# Fitting a Minibinder to a Bacteroidaceae Helix-Turn-Helix Protein

The starting design is a helical minibinder of 63 residues, which the model cannot place reliably on its target, a helix-turn-helix domain-containing protein from Bacteroidaceae.

Starting design: SEEEKERERAALAVYLLMQMLEKGYSPSNARRALEEVQAIQNEGIDDPDEILRRSLEVIDRYQ

Target: YSYLFYSYQNYLLFYEQVENAFEQDIQSEEELLTNSETELEIVSEKEVPRSYTEFIERVDNWIKTDGYVQQGLTIKELSEILYTNRTYLSAYIKTTYKMTFREWITSLRLEYAKNILKEHPEINIQKLAESSGFLSQSNFIKLFSEKEGCTPAKWKKSNQV

Predicted complex (target, then binder):
Amino acid sequence: YSYLFYSYQNYLLFYEQVENAFEQDIQSEEELLTNSETELEIVSEKEVPRSYTEFIERVDNWIKTDGYVQQGLTIKELSEILYTNRTYLSAYIKTTYKMTFREWITSLRLEYAKNILKEHPEINIQKLAESSGFLSQSNFIKLFSEKEGCTPAKWKKSNQV
Amino acid sequence: SEEEKERERAALAVYLLMQMLEKGYSPSNARRALEEVQAIQNEGIDDPDEILRRSLEVIDRYQ
Repeated sequence: YSYLFYSYQNYLLFYEQVENAFEQDIQSEEELLTNSETELEIVSEKEVPRSYTEFIERVDNWIKTDGYVQQGLTIKELSEILYTNRTYLSAYIKTTYKMTFREWITSLRLEYAKNILKEHPEINIQKLAESSGFLSQSNFIKLFSEKEGCTPAKWKKSNQV
Repeated sequence: SEEEKERERAALAVYLLMQMLEKGYSPSNARRALEEVQAIQNEGIDDPDEILRRSLEVIDRYQ
């Protein structure tokens, strides 16, 4: 449970973590986007979502339909899909999963990639990376290896009969 | 499931925290409000709209 979340000292840490997570997620997006797109994102941060239960249902539906495999997905795009703002979304991800937006998307995509390897062991690595939402094969192999401790090819061998 | 309930609790806590930040609550009052909200969540209420309604009444008292 979230006991740390409700104590006075942990509330201050949680507040600081939410602010830091939001700034990290915005900084990462600014490095990928033009200045005009960045300015548009700033305007969208002023709204607070009306219903947290509708947000949870939208998150569940989006995951169930493999929304995270969309290449180039930004936190701005996802916040629009979920009818929320980037600040709320960043805070939710950090509180629930202890991750940044990019880490969370990567974790979902890597689980998806493992499922594809089980169902289609003959898939080549470039197609696996693309189908899982990664923009490059080399970045996919790096992230997979960091998470799983071995390459996709070795992982596949370990899970073959 | 307990995982679904935990996600709902996190979503509510974040929602209420952002409301209190927008309205300028002190950290001490925000903590006490969230503690009282946790007690509401422990009452076994199944209706999330009732939980939200009561939780908003709580945070209003700590402003």

All structures and binding effects here are computed estimates that only experiments could confirm. Each candidate is built from the running best and compared with it. Swaps are always in the binder, and target residues are marked as such.

## Helix 2 and the length of helix 1

What does S28E in helix 2 do?

Result: The candidate is predicted to bind far better and becomes the running best. E28 has no lasting partner on the target, so the contacts leave this gain unexplained.

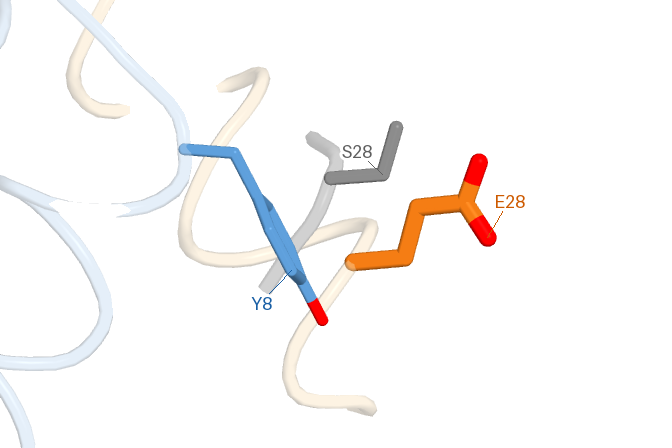
S28E is shown with target Y8, with the old side chain gray, the new one orange and target residues blue. Here and below, any dashes link polar atoms that lie close in one sampled model; the discussion ignores those that don't recur across predictions.

How do E4A and A10I in helix 1 fare?

Result: The calculation favors the pair, and both carry forward. A4 removes a negative charge near target D60. I10 rests against target L4, T95 and T96, which alanine only grazed. Binder P48 gains a backbone hydrogen bond to target Y52, although V14 leaves target T95 and L34 leaves target Y11. Less repulsion and fuller packing may both contribute.

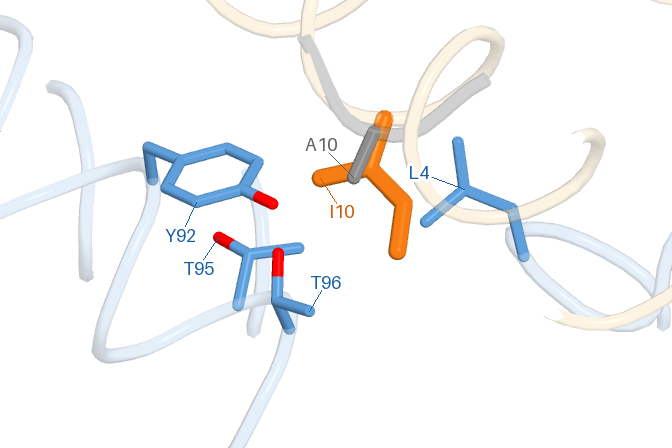
A10I is shown with target L4, Y92, T95 and T96.

What follows from L17Q in helix 1 with A30S in helix 2?

Result: Binding is predicted to be tighter, making this the running best. L17 lay against target F14, Y15 and V18, whereas Q17 keeps only F14. S30 loses alanine's faint touch on target Y11. Both positions become more polar, but the reduced contact does not explain the gain.

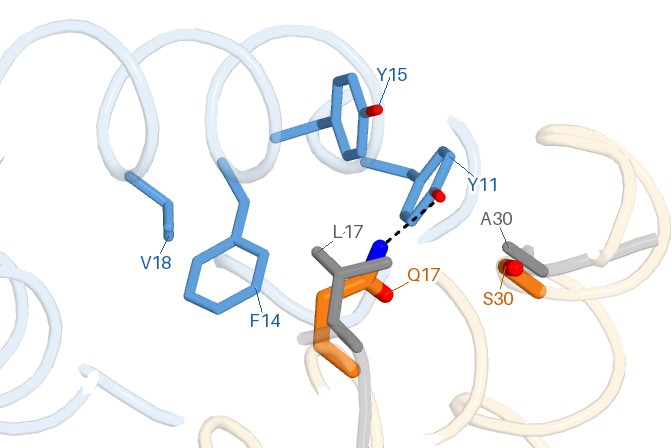
L17Q and A30S appear with target Y11, F14, Y15 and V18.

What about L12P in helix 1 with R31K in helix 2?

Result: The pair is strongly disfavored by the calculation and is dropped. L12 rested on target Y52 and R31 on target Y8, but the candidate has no dependable placement. Proline may disrupt helix 1, though its effect is not isolated.

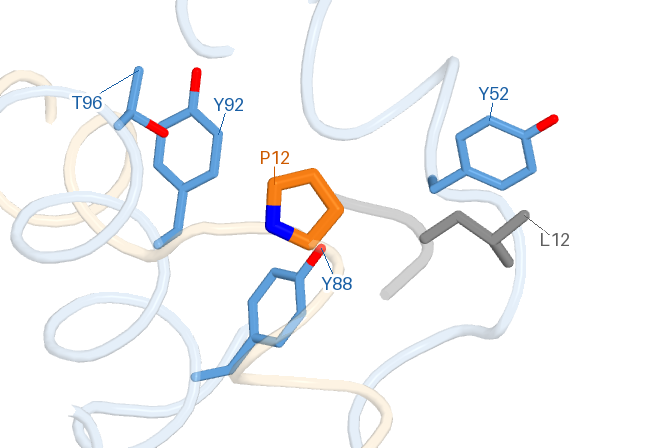
L12P is overlaid on the earlier pose with target Y52, Y88 and Y92.

Does I10L alone make a difference?

Result: It is predicted to be very harmful, so I10 stays. Leucine keeps target T96 but loses T95. The binder shifts, bringing its V14 onto target T95 and taking its Y15 and L52 off target R50. Since these side chains are isomers, shape appears to matter here beyond hydrophobicity.

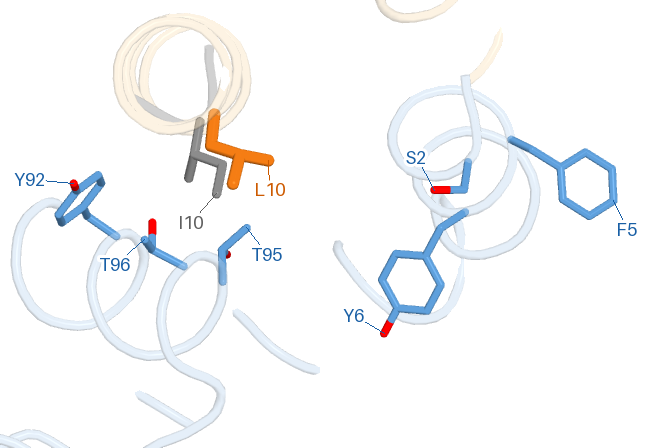
I10L is shown with target Y92, T95 and T96.

How does R7I in helix 1 fare with E35I in helix 2?

Result: By the model, this candidate is much less likely to bind, and it is set aside. R7 formed a salt bridge with target D60, hydrogen-bonded to target Y92 and lay along target I56 and T96. E35 hydrogen-bonded to target Y8. Isoleucine side chains cannot supply those polar links, which may be why no clear pose emerges.

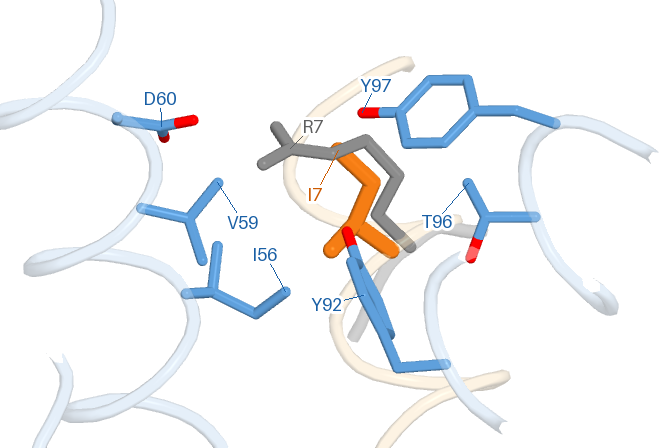
R7I is overlaid on the earlier pose with target I56, D60, Y92 and T96.

## Around target Y8, Y11 and Y15

What happens with P27L and R31I in helix 2?

Result: Predicted binding is weaker, and neither swap is kept. Proline had no stable contact, while L27 reaches target Y8, Y11 and L12. I31 keeps arginine's contact with target Y8 and adds target Y6 and Y11. The extra hydrophobic contact does not account for the loss.

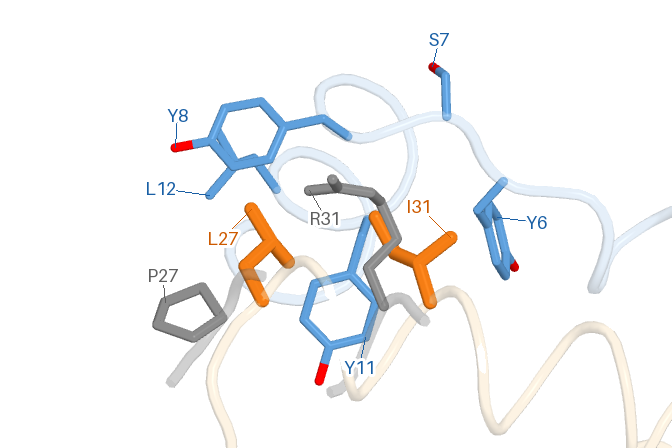
P27L and R31I appear with target Y6, Y8, Y11 and L12.

What do R9H and A11H do in helix 1?

Result: They are predicted to be very harmful and are discarded. Position 9 has no steady partner either way. A11 nestled against target I56 and Y92, with a backbone hydrogen bond to target Y88. In a different pose, H11 meets target Y15, V18, E19 and T87, suggesting that histidine is too large for alanine's site.

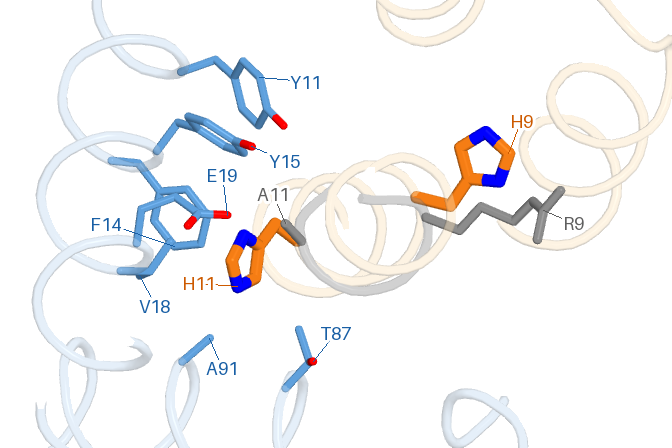
A11H and R9H appear with target Y15, V18, E19 and T87, the old binder overlaid on the new pose.

How about A13L in helix 1 with R31W in helix 2?

Result: The calculation strongly disfavors them, and the running best stands. A13 had no persistent contact, and R31 leaned on target Y8. With these bulkier residues the binder cannot be placed reliably. Crowding is possible, but neither swap can be singled out.

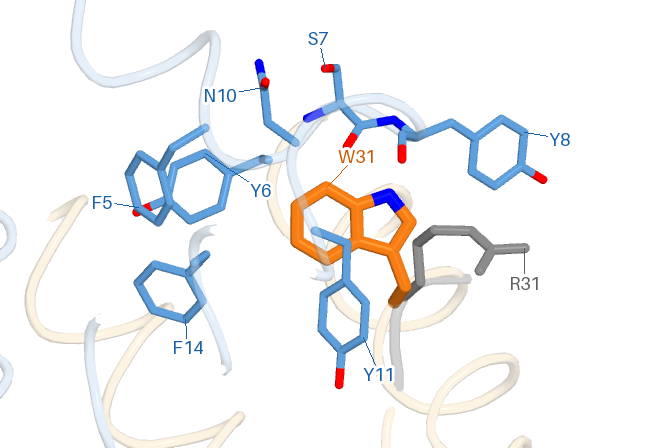
R31W is overlaid on the earlier pose with target Y6, Y8 and Y11.

What is the effect of Q17F with E35K?

Result: This candidate is predicted to bind worse and is not retained. F17 extends beyond target F14 to target Y11, Y15 and V18, while K35 gives up the hydrogen bond and packing with target Y8. The pose shifts, and the ring's new contacts may not repay that loss.

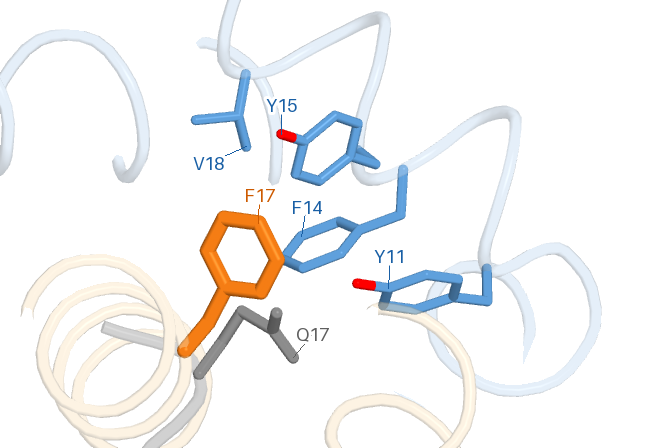
Q17F is shown with target Y11, F14, Y15 and V18.

## Helix 1 beside target Y52, I56 and Y92

How do the neighboring swaps I10K and A11P fare?

Result: The model makes binding far less likely, so both are dropped. I10 covered target T95 and T96, and A11 sat against target I56 and Y92. No definite pose remains, plausibly because lysine brings charge into a packed site, proline distorts the helix, or both.

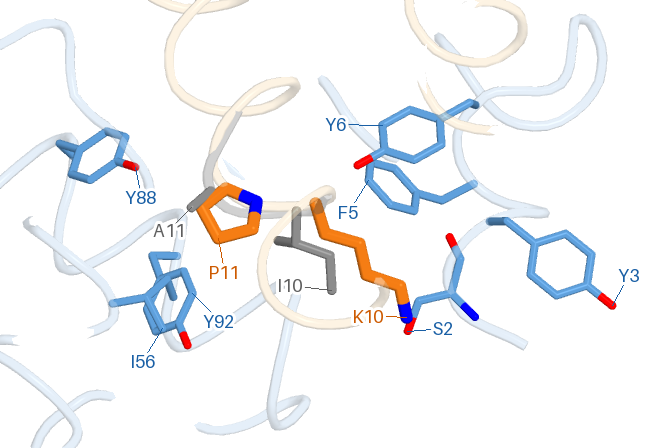
A11P and I10K are overlaid on the earlier pose with target I56, Y88 and Y92.

What does E8D in helix 1 do by itself?

Result: Much weaker binding is predicted, and E8 stays. Glutamate lay against target Y52 and I56, whereas the aspartate candidate finds no settled position. The charge is unchanged, so shorter reach or aspartate's poorer helix-forming tendency is the likelier cause.

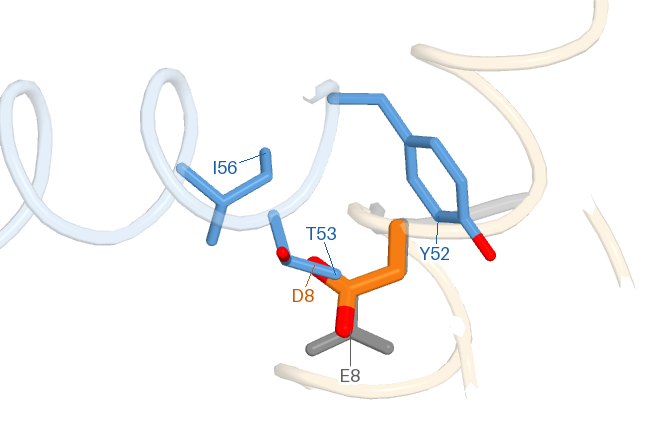
E8D is overlaid on the earlier pose with target Y52, T53 and I56.

What comes of L12W with E35M?

Result: The pair is predicted to be highly harmful and is left behind. L12 contacted target Y52, and E35 hydrogen-bonded to target Y8, but now the placement is uncertain. Tryptophan may crowd its site, and methionine is a poor substitute for a hydrogen-bonding carboxylate.

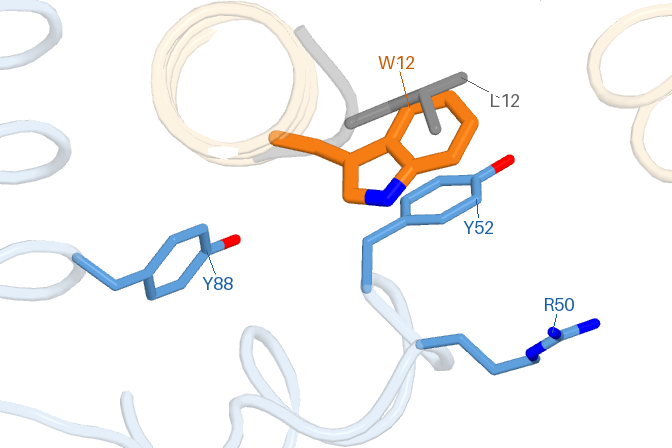
L12W is overlaid on the earlier pose with target R50, Y52 and Y88.

## Across the interface, from target Y15 to Y92

How do Q17Y and E35Y fare together?

Result: They are heavily disfavored by the calculation, leaving the running best unchanged. Y17 keeps target F14 and adds target Y15 and V18. Y35 trades the hydrogen bond to target Y8 for contact with target Y11. Binder E8, Y15 and L21 lose target I56, R50 and Y15, respectively, so accommodating the rings may cost packing elsewhere.

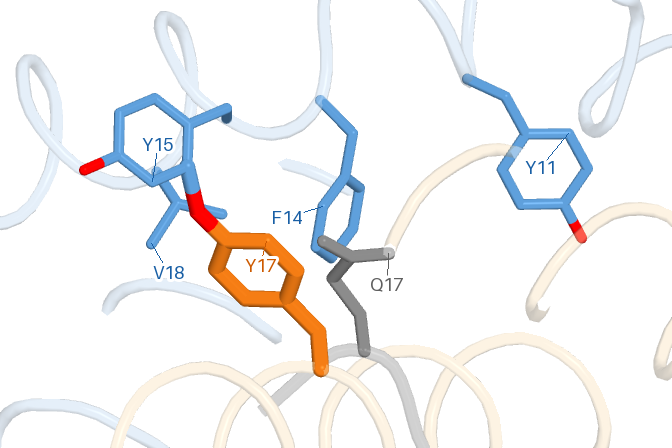
Q17Y is shown with target Y11, F14, Y15 and V18.

What if R7I is paired with L56V in helix 3?

Result: The candidate is predicted to bind far worse and is discarded. It has no trustworthy pose. L56 only brushed target R50, so losing R7's links to target D60 and Y92 seems the likelier cause, although R7I is never tested alone.

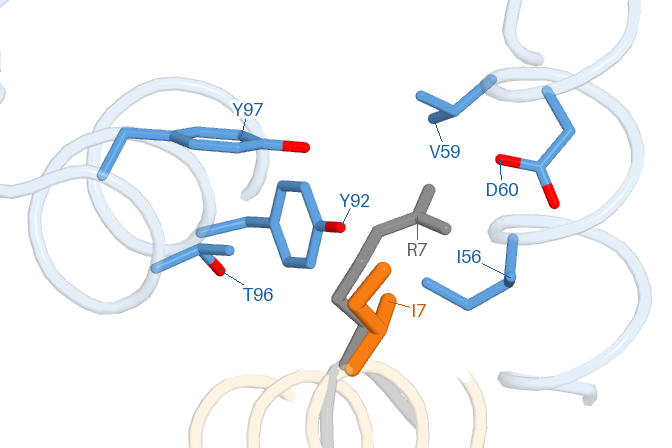
R7I is overlaid on the earlier pose with target I56, D60 and Y92.

What about L21N in helix 1 with E35R?

Result: The swaps are predicted to be helpful together, and both join the running best. N21 gives up leucine's contact with target Y15 and just grazes target F22. Position 35 leaves target Y8, with arginine lying against target Y15 and hydrogen-bonding to it. As the pose shifts, I10 gains target F14 and Y92, and A13 gains target F14, while E8 loses target I56. This reseating may underlie the gain.

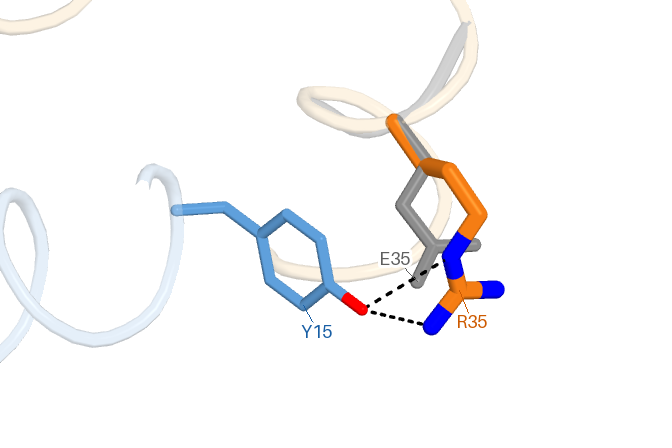
E35R appears with target Y15, the old binder overlaid on the new pose.

What happens when I10K accompanies A11R?

Result: Far weaker binding is predicted, and neither is kept. I10 sat among target F14, Y92, T95 and T96, and A11 against target Y52, I56 and Y92. Long, charged side chains probably fit these snug sites poorly, and the model finds no reliable arrangement.

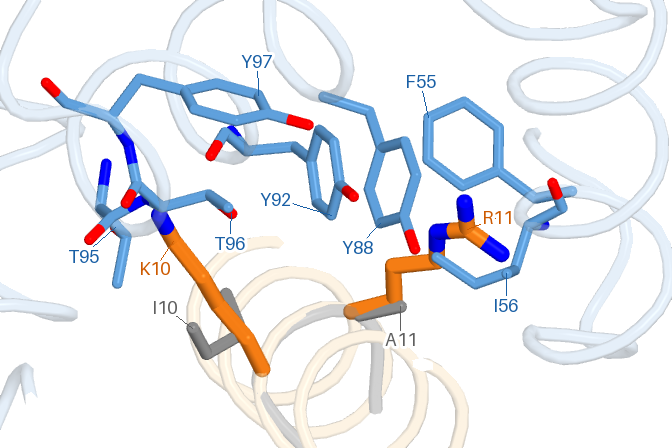
A11R and I10K are overlaid on the earlier pose with target I56, Y88, Y92 and T96.

## What this target wants from a binder

The best design overall carries E4A, A10I, L17Q, L21N, S28E, A30S and E35R. It is predicted to bind far better than the start, with a confidently modelled interface.

Final design: SEEAKERERIALAVYLQMQMNEKGYSPENSRRALREVQAIQNEGIDDPDEILRRSLEVIDRYQ

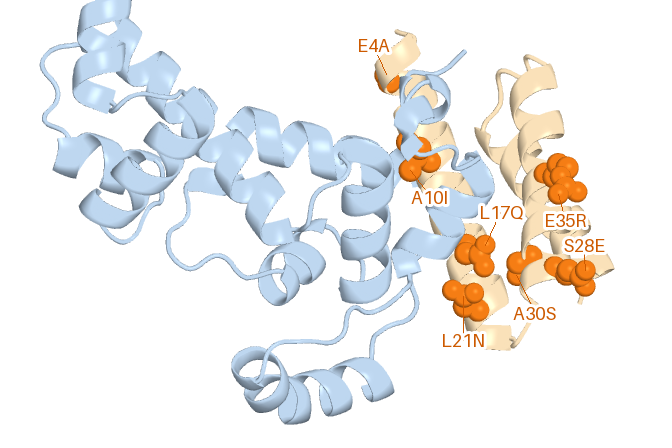
The final complex shows the target in pale blue, the binder in pale orange and side chains changed from the start as orange spheres.

The predictions favor an interface carried by binder helix 1. They favor arginine at 7 to reach target D60 and Y92, glutamate over aspartate at 8, isoleucine over leucine at 10, a small alanine at 11, and leucine at 12 against target Y52. Only the comparisons at 8 and 10 rest on single swaps. Binder V14, Y15 and M18, never varied, provide hydrophobic packing around target Y88, while polar Q17 meets target V18, E19 and F22.

On helix 2, the favored design sets R31, L34 and R35 against target Y15, with R31 also forming a salt bridge to target E19. It keeps E28, whose predicted benefit has no evident contact behind it. From helix 3, P48 meets target Y52 and T53, and L52 meets target R50.

The predictions disfavor candidates with proline within helix 1, charge at 10, bulk at 11 or aromatic rings at 17, though each of these comes with a second swap. They appear to reward a close fit along helix 1 more than added hydrophobic contact.